# Nanobody mutations against 30S ribosomal protein S2

The target, 30S ribosomal protein S2: MEAKFNRGDIVRILSNEVQPQYVGKIGRISKVYPSYSEKLGNSFVYRVNVGGKLLQGVACERDIELTNK

The starting nanobody, numbered sequentially along the chain: DVQLVESGGGLVNPGGSLRLSCAASGRTISTYSVGWFRQAPGKEREFVVAIYGDVIALDAVSLEGRFTISRDNAKNTVYLQINSLRPEDTAVYYCASPRGRYSTVYVDVDEMAYWGQGTLVTVSS

Backbone model:
């Protein structure tokens, strides 16, 4: 199973309950972790860096989208 | 105040199994991210696995399914089942939780506010 996003990818933040001030901002994937949920099965979660600062916790696939900016 | 207490460590032969426990008080563990970390001699403390809700995150060296996290809400306890133990699994194992009860899994040492005292797992070489 392959991750949808990879380290170094540039993404837009679509949602973030912990730090909603980052919604709409552009970040970079800093690390990818394998993930599992009984409801959703195998997946991946991500650490995201915005402007040199790691966002708290991990982002799920639905929280981000790939961008070139 | 929040306290986390690990237990279940010990000396085991290669190929063996252990179940570690992290008993929590001062917080309802089902509403917080809880993670297992380990520190081998001479090494930095590293992430192993964490759970928030029904979501589990594992380290990239997540050990090919050998490590399984689970939670017993009635006992306010998180478990780490370690199977097929290898000498390189020898370490002090810690459970930890962040300060806030936010809707995500926390995976970094620097994000943790509460740590247990640790339980030693030794796998003979």
């Amino acid at each position: 199973m392959e991750a949808k996003f990879n380290r170094g990818d540039i993404v837009r933040i679509l949602s973030n309950e912990v730090q909603p001030q980052y919604v709409g901002k552009i970040g970079r994937i800093s690390k990818v972790y394998p993930s599992y949920s009984e409801k959703l099965g195998n997946s991946f979660v991500y650490r995201v860096n915005v402007g040199g600062k790691l966002l708290q916790g991990v982002a799920c696939e639905r929280d981000i989208e790939l961008t070139n900016k | 105040d929040v306290q986390l207490v690990e237990s279940g460590g010990g000396l085991v032969n290669p190929g063996g199994s252990l179940r570690l426990s992290c008993a929590a008080s001062g917080r309802t563990i089902s509403t917080y991210s809880v993670g297992w970390f380990r520190q081998a001699p001479g090494k930095e403390r590293e992430f192993v696995v964490a759970i928030y809700g029904d979501v589990i995150a594992l380290d990239a060296v997540s050990l090919e399914g050998r490590f399984t996290i689970s939670r017993d809400n009635a006992k306010n306890t998180v478990y780490l089942q370690i199977n097929s133990l290898r000498p390189e699994d020898t370490a002090v194992y810690y459970c930890a939780s962040p300060r806030g009860r936010y809707s995500t899994v926390y995976v970094d040492v620097d994000e943790m506010a509460y740590w247990g005292q640790g339980t030693l797992v030794t796998v003979s070489s």

Every structure and binding outcome here is a computed prediction, not a measurement.

## Glutamine in place of Tyr106

Problem: The reference, meaning the best design so far, is initially the starting nanobody. How does this CDR3 variant compare?

Solution: Predicted affinity decreases sharply, so the reference stays. Tyrosine lies against target Gln56 and Gly57, which glutamine hardly reaches. This patch probably prefers a bulky, hydrophobic partner.

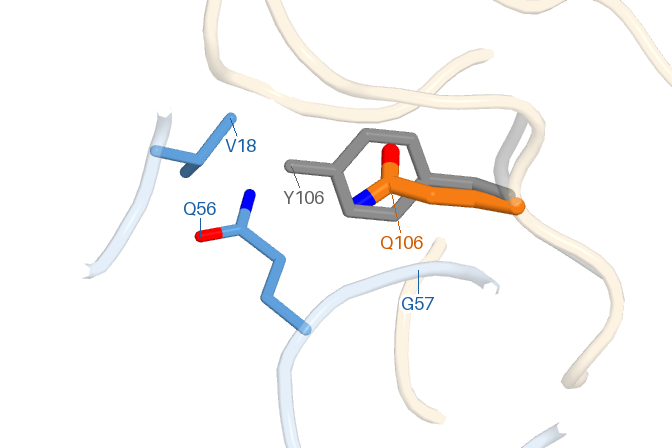
Glutamine (orange) in place of Tyr106 (gray), with target Val18, Gln56 and Gly57 (blue). The close-ups each come from a single predicted structure, whose polar contacts are dashed; the discussion ignores those that don't recur across predictions.

## Phenylalanine in place of Leu58

Problem: What does an aromatic ring do here in CDR2?

Solution: Predicted binding is improved, and the variant becomes the reference. Both residues form a backbone hydrogen bond with target Pro34, so the contacts leave the gain unexplained.

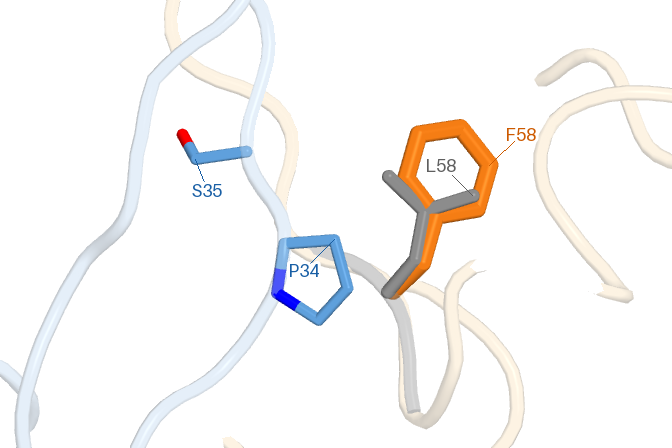
Phenylalanine in place of Leu58, with target Pro34 and Ser35.

## Proline in place of Ser103

Problem: Can CDR3 accommodate proline here?

Solution: Predicted binding is essentially unchanged, and serine stays. Its hydrogen bond to target Glu17 gives way to packing against Glu17 and Val18, which may compensate.

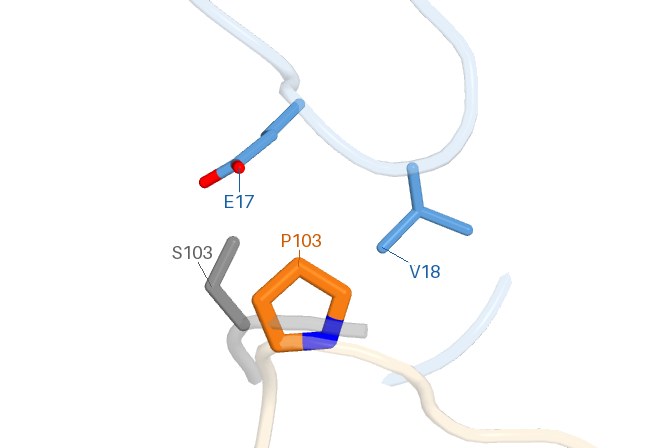
Proline in place of Ser103, with target Glu17 and Val18.

## Valine in place of Ile56, asparagine in place of Ala57

Problem: How do these neighboring CDR2 mutations fare?

Solution: The variant is predicted to bind far more weakly and is dropped. Position 56 keeps its backbone bond to target Tyr36 but loses one to Ser35. Asparagine, unlike the small alanine, hydrogen-bonds to Ser35 and rests on target Val45, while binder Val61 leaves target Pro34. Burying a polar amide may be costly, though either mutation could be responsible.

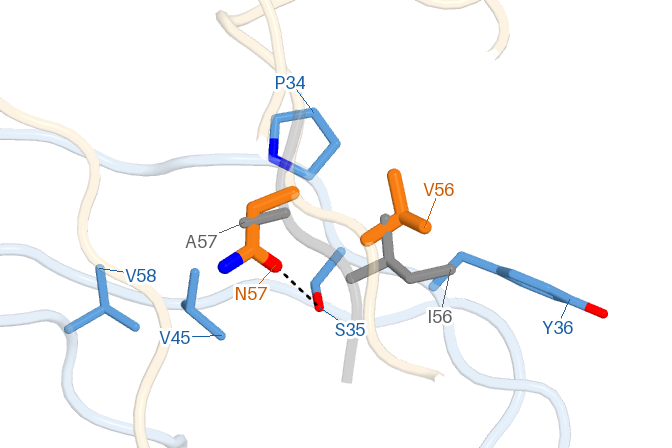
Valine in place of Ile56 and asparagine in place of Ala57, with target Pro34, Ser35, Tyr36 and Val45.

## Valine in place of Ala57

Problem: What follows from a branched hydrocarbon at this CDR2 position?

Solution: Predicted affinity increases, and valine joins the reference. Alanine only grazes target Pro34, Ser35 and Val45, whereas valine nestles against Tyr33 and Val45. Filling this hydrophobic space apparently outweighs losing the backbone bond from binder Ile56 to target Ser35.

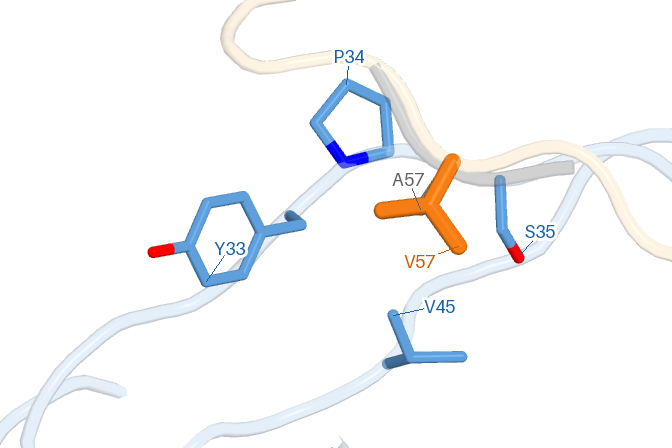
Valine in place of Ala57, with target Tyr33, Pro34, Ser35 and Val45.

## Threonine in place of Val57

Problem: Does a similarly shaped side chain bearing a hydroxyl behave alike?

Solution: Predicted binding is greatly reduced, so valine stays. Threonine still touches target Tyr33 but trades Val45 packing for a hydrogen bond to Ser35. Binder Ile56 regains its Ser35 bond, and binder Thr104 leaves target Val18. Nonpolar contact seems worth more here than hydrogen bonding.

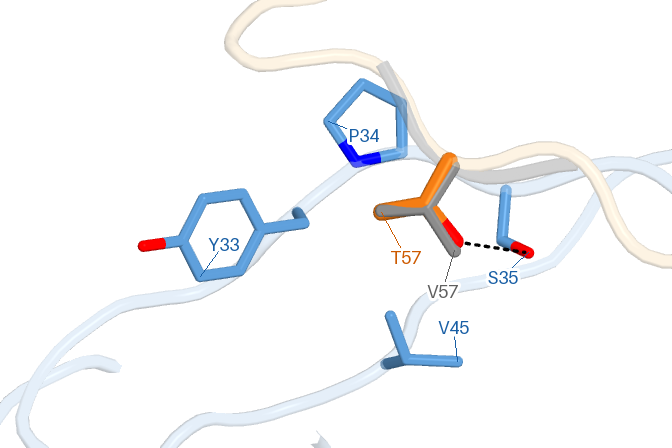
Threonine in place of Val57, with target Tyr33, Ser35 and Val45.

## Leucine in place of Tyr106

Problem: How does an aliphatic residue compare with this CDR3 ring?

Solution: Predicted affinity holds about level, and tyrosine stays. Leucine keeps target Gln56 but not Gly57. Meanwhile binder Phe58, Tyr102 and Thr104 pick up target Pro34, Gln56 and Gly57, respectively. Hydrophobic bulk may suffice without a ring.

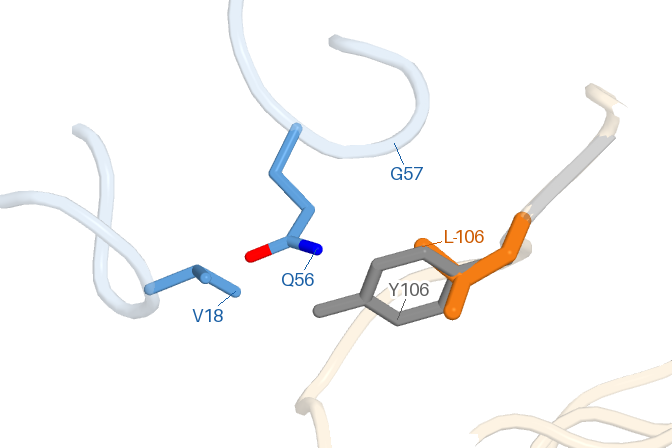
Leucine in place of Tyr106, with target Gln56 and Gly57.

## Lysine in place of Ser103, leucine in place of Val107

Problem: What happens when both CDR3 side chains grow?

Solution: Predicted affinity decreases, and neither mutation is kept. Despite its opposite charge, lysine barely meets target Glu17, and serine's hydrogen bond is gone. Leucine contacts target Tyr33, Arg47 and Val58, as valine does. The lost bond or crowding could explain the decline.

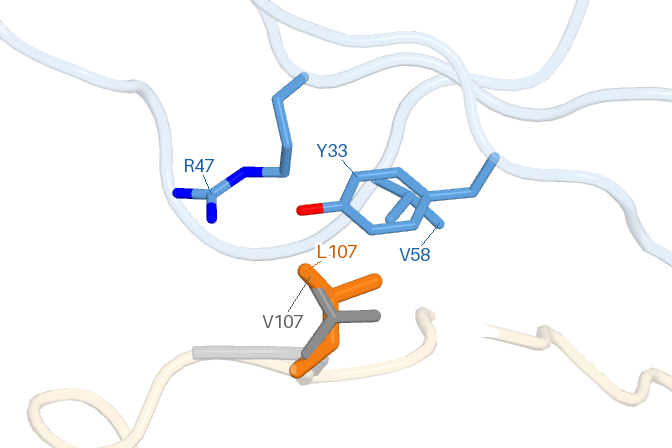
Leucine in place of Val107, with target Tyr33, Arg47 and Val58.

## Proline in place of Glu111

Problem: What is the effect of proline late in CDR3?

Solution: The variant is predicted to bind more weakly and is set aside. Glutamate forms a salt bridge with target Arg47 and a hydrogen bond to the Gly57 backbone, while proline makes no lasting contact. Binder Tyr106 also loses its packing. New backbone bonds from binder Ile56 and Ser103 apparently cannot compensate.

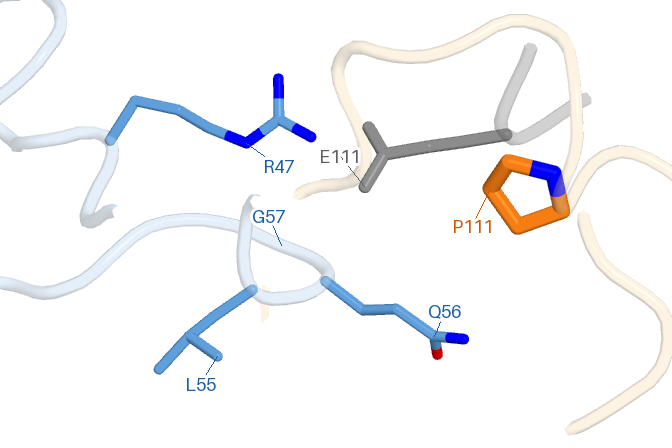
Proline in place of Glu111, with target Arg47, Gln56 and Gly57.

## Alanine in place of Asp108

Problem: What does removing this CDR3 charge do?

Solution: Predicted binding is about the same, and aspartate stays. Its salt bridge with target Arg47 disappears, leaving only a glancing contact. The bridge seems dispensable, perhaps because binder Glu111 also pairs with that arginine.

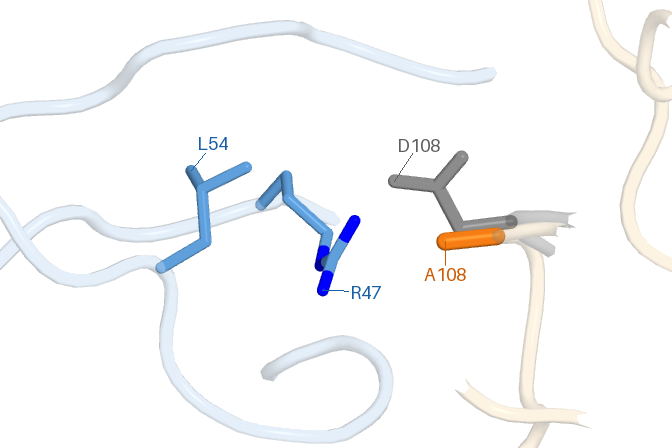
Alanine in place of Asp108, with target Arg47 and Leu54.

## Serine in place of Tyr106, tyrosine in place of Glu111

Problem: What if CDR3 carries its tyrosine at a different position?

Solution: Predicted binding is reduced, and the reference stands. Serine loses target Gln56 and scarcely reaches Gly57. The new tyrosine lies against target Leu55 and Gln56 and bonds to the Leu54 backbone, but glutamate's links to Arg47 and Gly57 vanish. Losses at either position could be the cause.

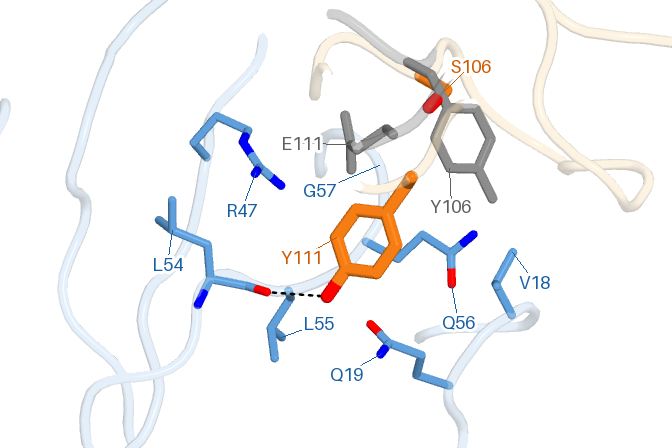
Serine in place of Tyr106 and tyrosine in place of Glu111, with target Arg47, Leu54, Leu55, Gln56 and Gly57.

## Phenylalanine in place of Tyr106

Problem: Does this CDR3 ring need its hydroxyl?

Solution: Predicted affinity shows no clear change, and tyrosine stays. Both rings cover target Gln56 and Gly57, although binder Thr104 slips off target Val18. The hydroxyl appears to add little.

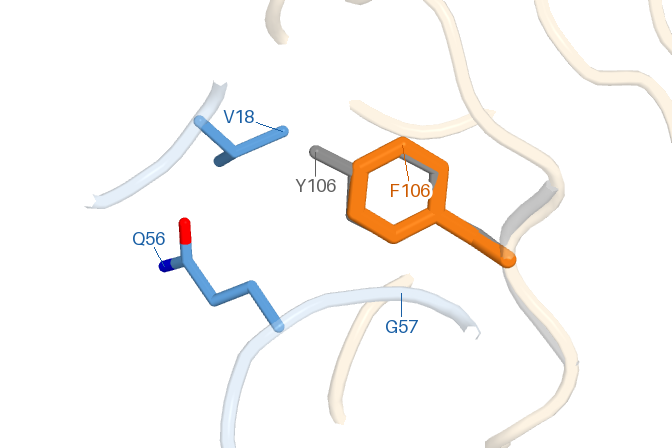
Phenylalanine in place of Tyr106, with target Val18, Gln56 and Gly57.

## Tryptophan in place of Asp108

Problem: How does a large ring fare at this CDR3 position?

Solution: Predicted affinity decreases, so aspartate remains. Tryptophan exchanges the salt bridge for packing against target Arg47 and Leu54. Since alanine is tolerated, bulk is a likelier cause than lost charge.

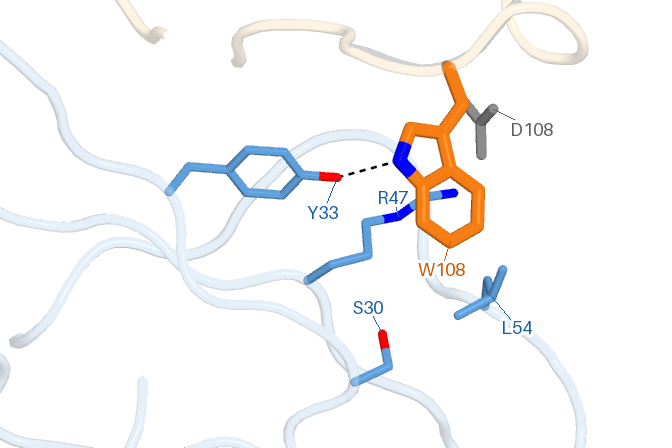
Tryptophan in place of Asp108, with target Arg47 and Leu54.

## Leucine in place of Val55, serine in place of Tyr102

Problem: What comes of enlarging a CDR2 residue while shrinking one in CDR3?

Solution: The variant is predicted to bind more tightly, and both mutations enter the reference. Valine only brushes target Tyr36 and Ser37, whereas leucine reaches hydrophobic Val45. Serine gives up tyrosine's contact with target Val18. Binder Thr104 moves from Val18 to target Gly57, and binder Ser103 now packs against target Glu17. Better coverage of Val45 may help, but neither mutation is tested alone.

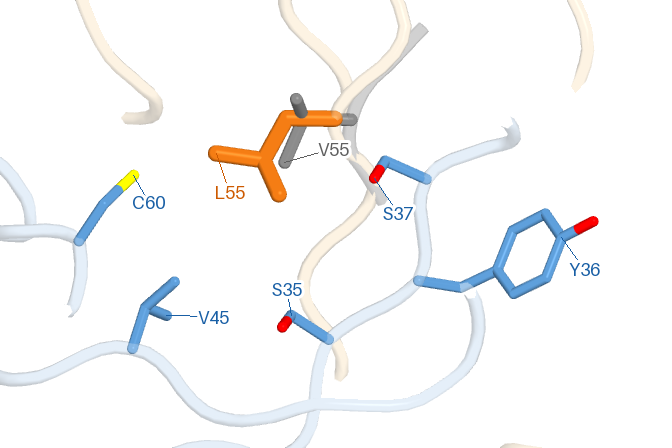
Leucine in place of Val55, with target Tyr36, Ser37 and Val45.

## Serine in place of Thr104, phenylalanine in place of Val107

Problem: How does this redistribution of CDR3 bulk perform?

Solution: Predicted binding is strongly reduced, and the pair is discarded. Serine still touches target Gly57, and phenylalanine adds target Arg47 to valine's Tyr33 and Val58 contacts. However, binder positions 104 and 105 both lose hydrogen bonds to the target's Val58 backbone, and binder Leu55 and Tyr106 lose packing. The ring may displace the loop, though serine could contribute.

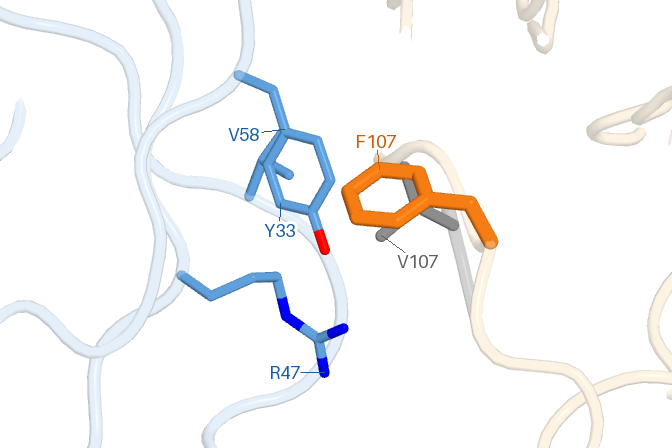
Phenylalanine in place of Val107, with target Tyr33, Arg47 and Val58.

## Tyrosine in place of Ser103, tryptophan in place of Val107

Problem: What do two added aromatics do to CDR3?

Solution: Predicted affinity decreases steeply, leaving the reference as it is. Tyrosine adds target Val18 to serine's Glu17 contact. Tryptophan keeps target Tyr33, loses Val58, reaches Arg47 and Leu54, and bonds to the Gly57 backbone. Binder Glu111 loses its salt bridge, and binder Leu55 leaves target Val45. The added bulk may disrupt more than it supplies.

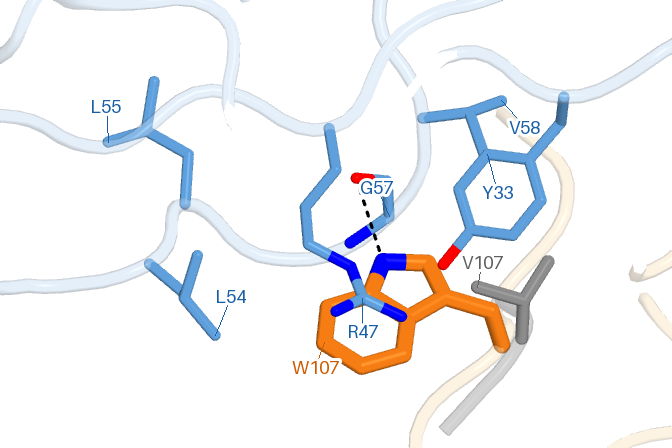
Tryptophan in place of Val107, with target Tyr33, Arg47, Leu54, Gly57 and Val58.

## Histidine in place of Tyr106, glycine in place of Glu111

Problem: How do these two smaller CDR3 residues compare?

Solution: The variant is predicted to bind more weakly and is not kept. Histidine preserves the packing on target Gln56 and Gly57, but glycine loses glutamate's bonds to Arg47 and Gly57. That loss is a plausible cause, although histidine's polarity may also matter.

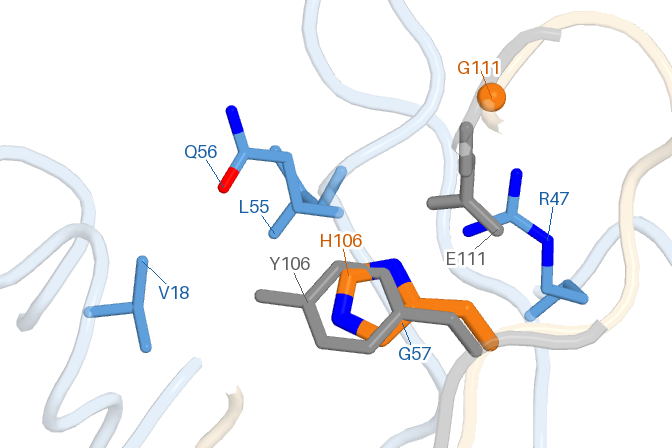
Histidine in place of Tyr106 and glycine in place of Glu111, with target Arg47, Gln56 and Gly57.

## The best design and what the target favors

The best design carries leucine in place of Val55, valine in place of Ala57, phenylalanine in place of Leu58 and serine in place of Tyr102. It is predicted to bind far more tightly than the start, with a confidently modelled interface.

Its sequence: DVQLVESGGGLVNPGGSLRLSCAASGRTISTYSVGWFRQAPGKEREFVVAIYGDLIVFDAVSLEGRFTISRDNAKNTVYLQINSLRPEDTAVYYCASPRGRSSTVYVDVDEMAYWGQGTLVTVSS

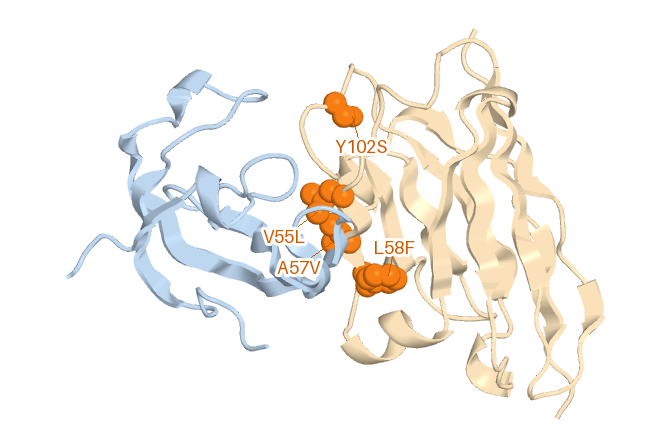
The final complex, with the target pale blue, the binder pale orange and the mutated side chains as orange spheres.

In CDR2, the predictions favor nonpolar side chains: Val57 against target Tyr33 and Val45, Phe58 against target Pro34, and possibly Leu55 against Val45. Backbone bonds to target Pro34 and Tyr36 persist, as does the salt bridge from binder Asp59 to target Lys31.

In CDR3, they favor retaining the bonds from Thr104 and Val105 to the target's Val58 backbone, a sizable hydrophobic residue at 106, compact valine at 107, and Glu111 paired with target Arg47. Binder position 103 tolerates proline, and 108 tolerates alanine.

The predictions disfavor polar residues at binder position 57, glutamine at 106, tryptophan at 108 and loss of Glu111. Enlarging Val107 also looks unfavorable, although it is only tested alongside other mutations.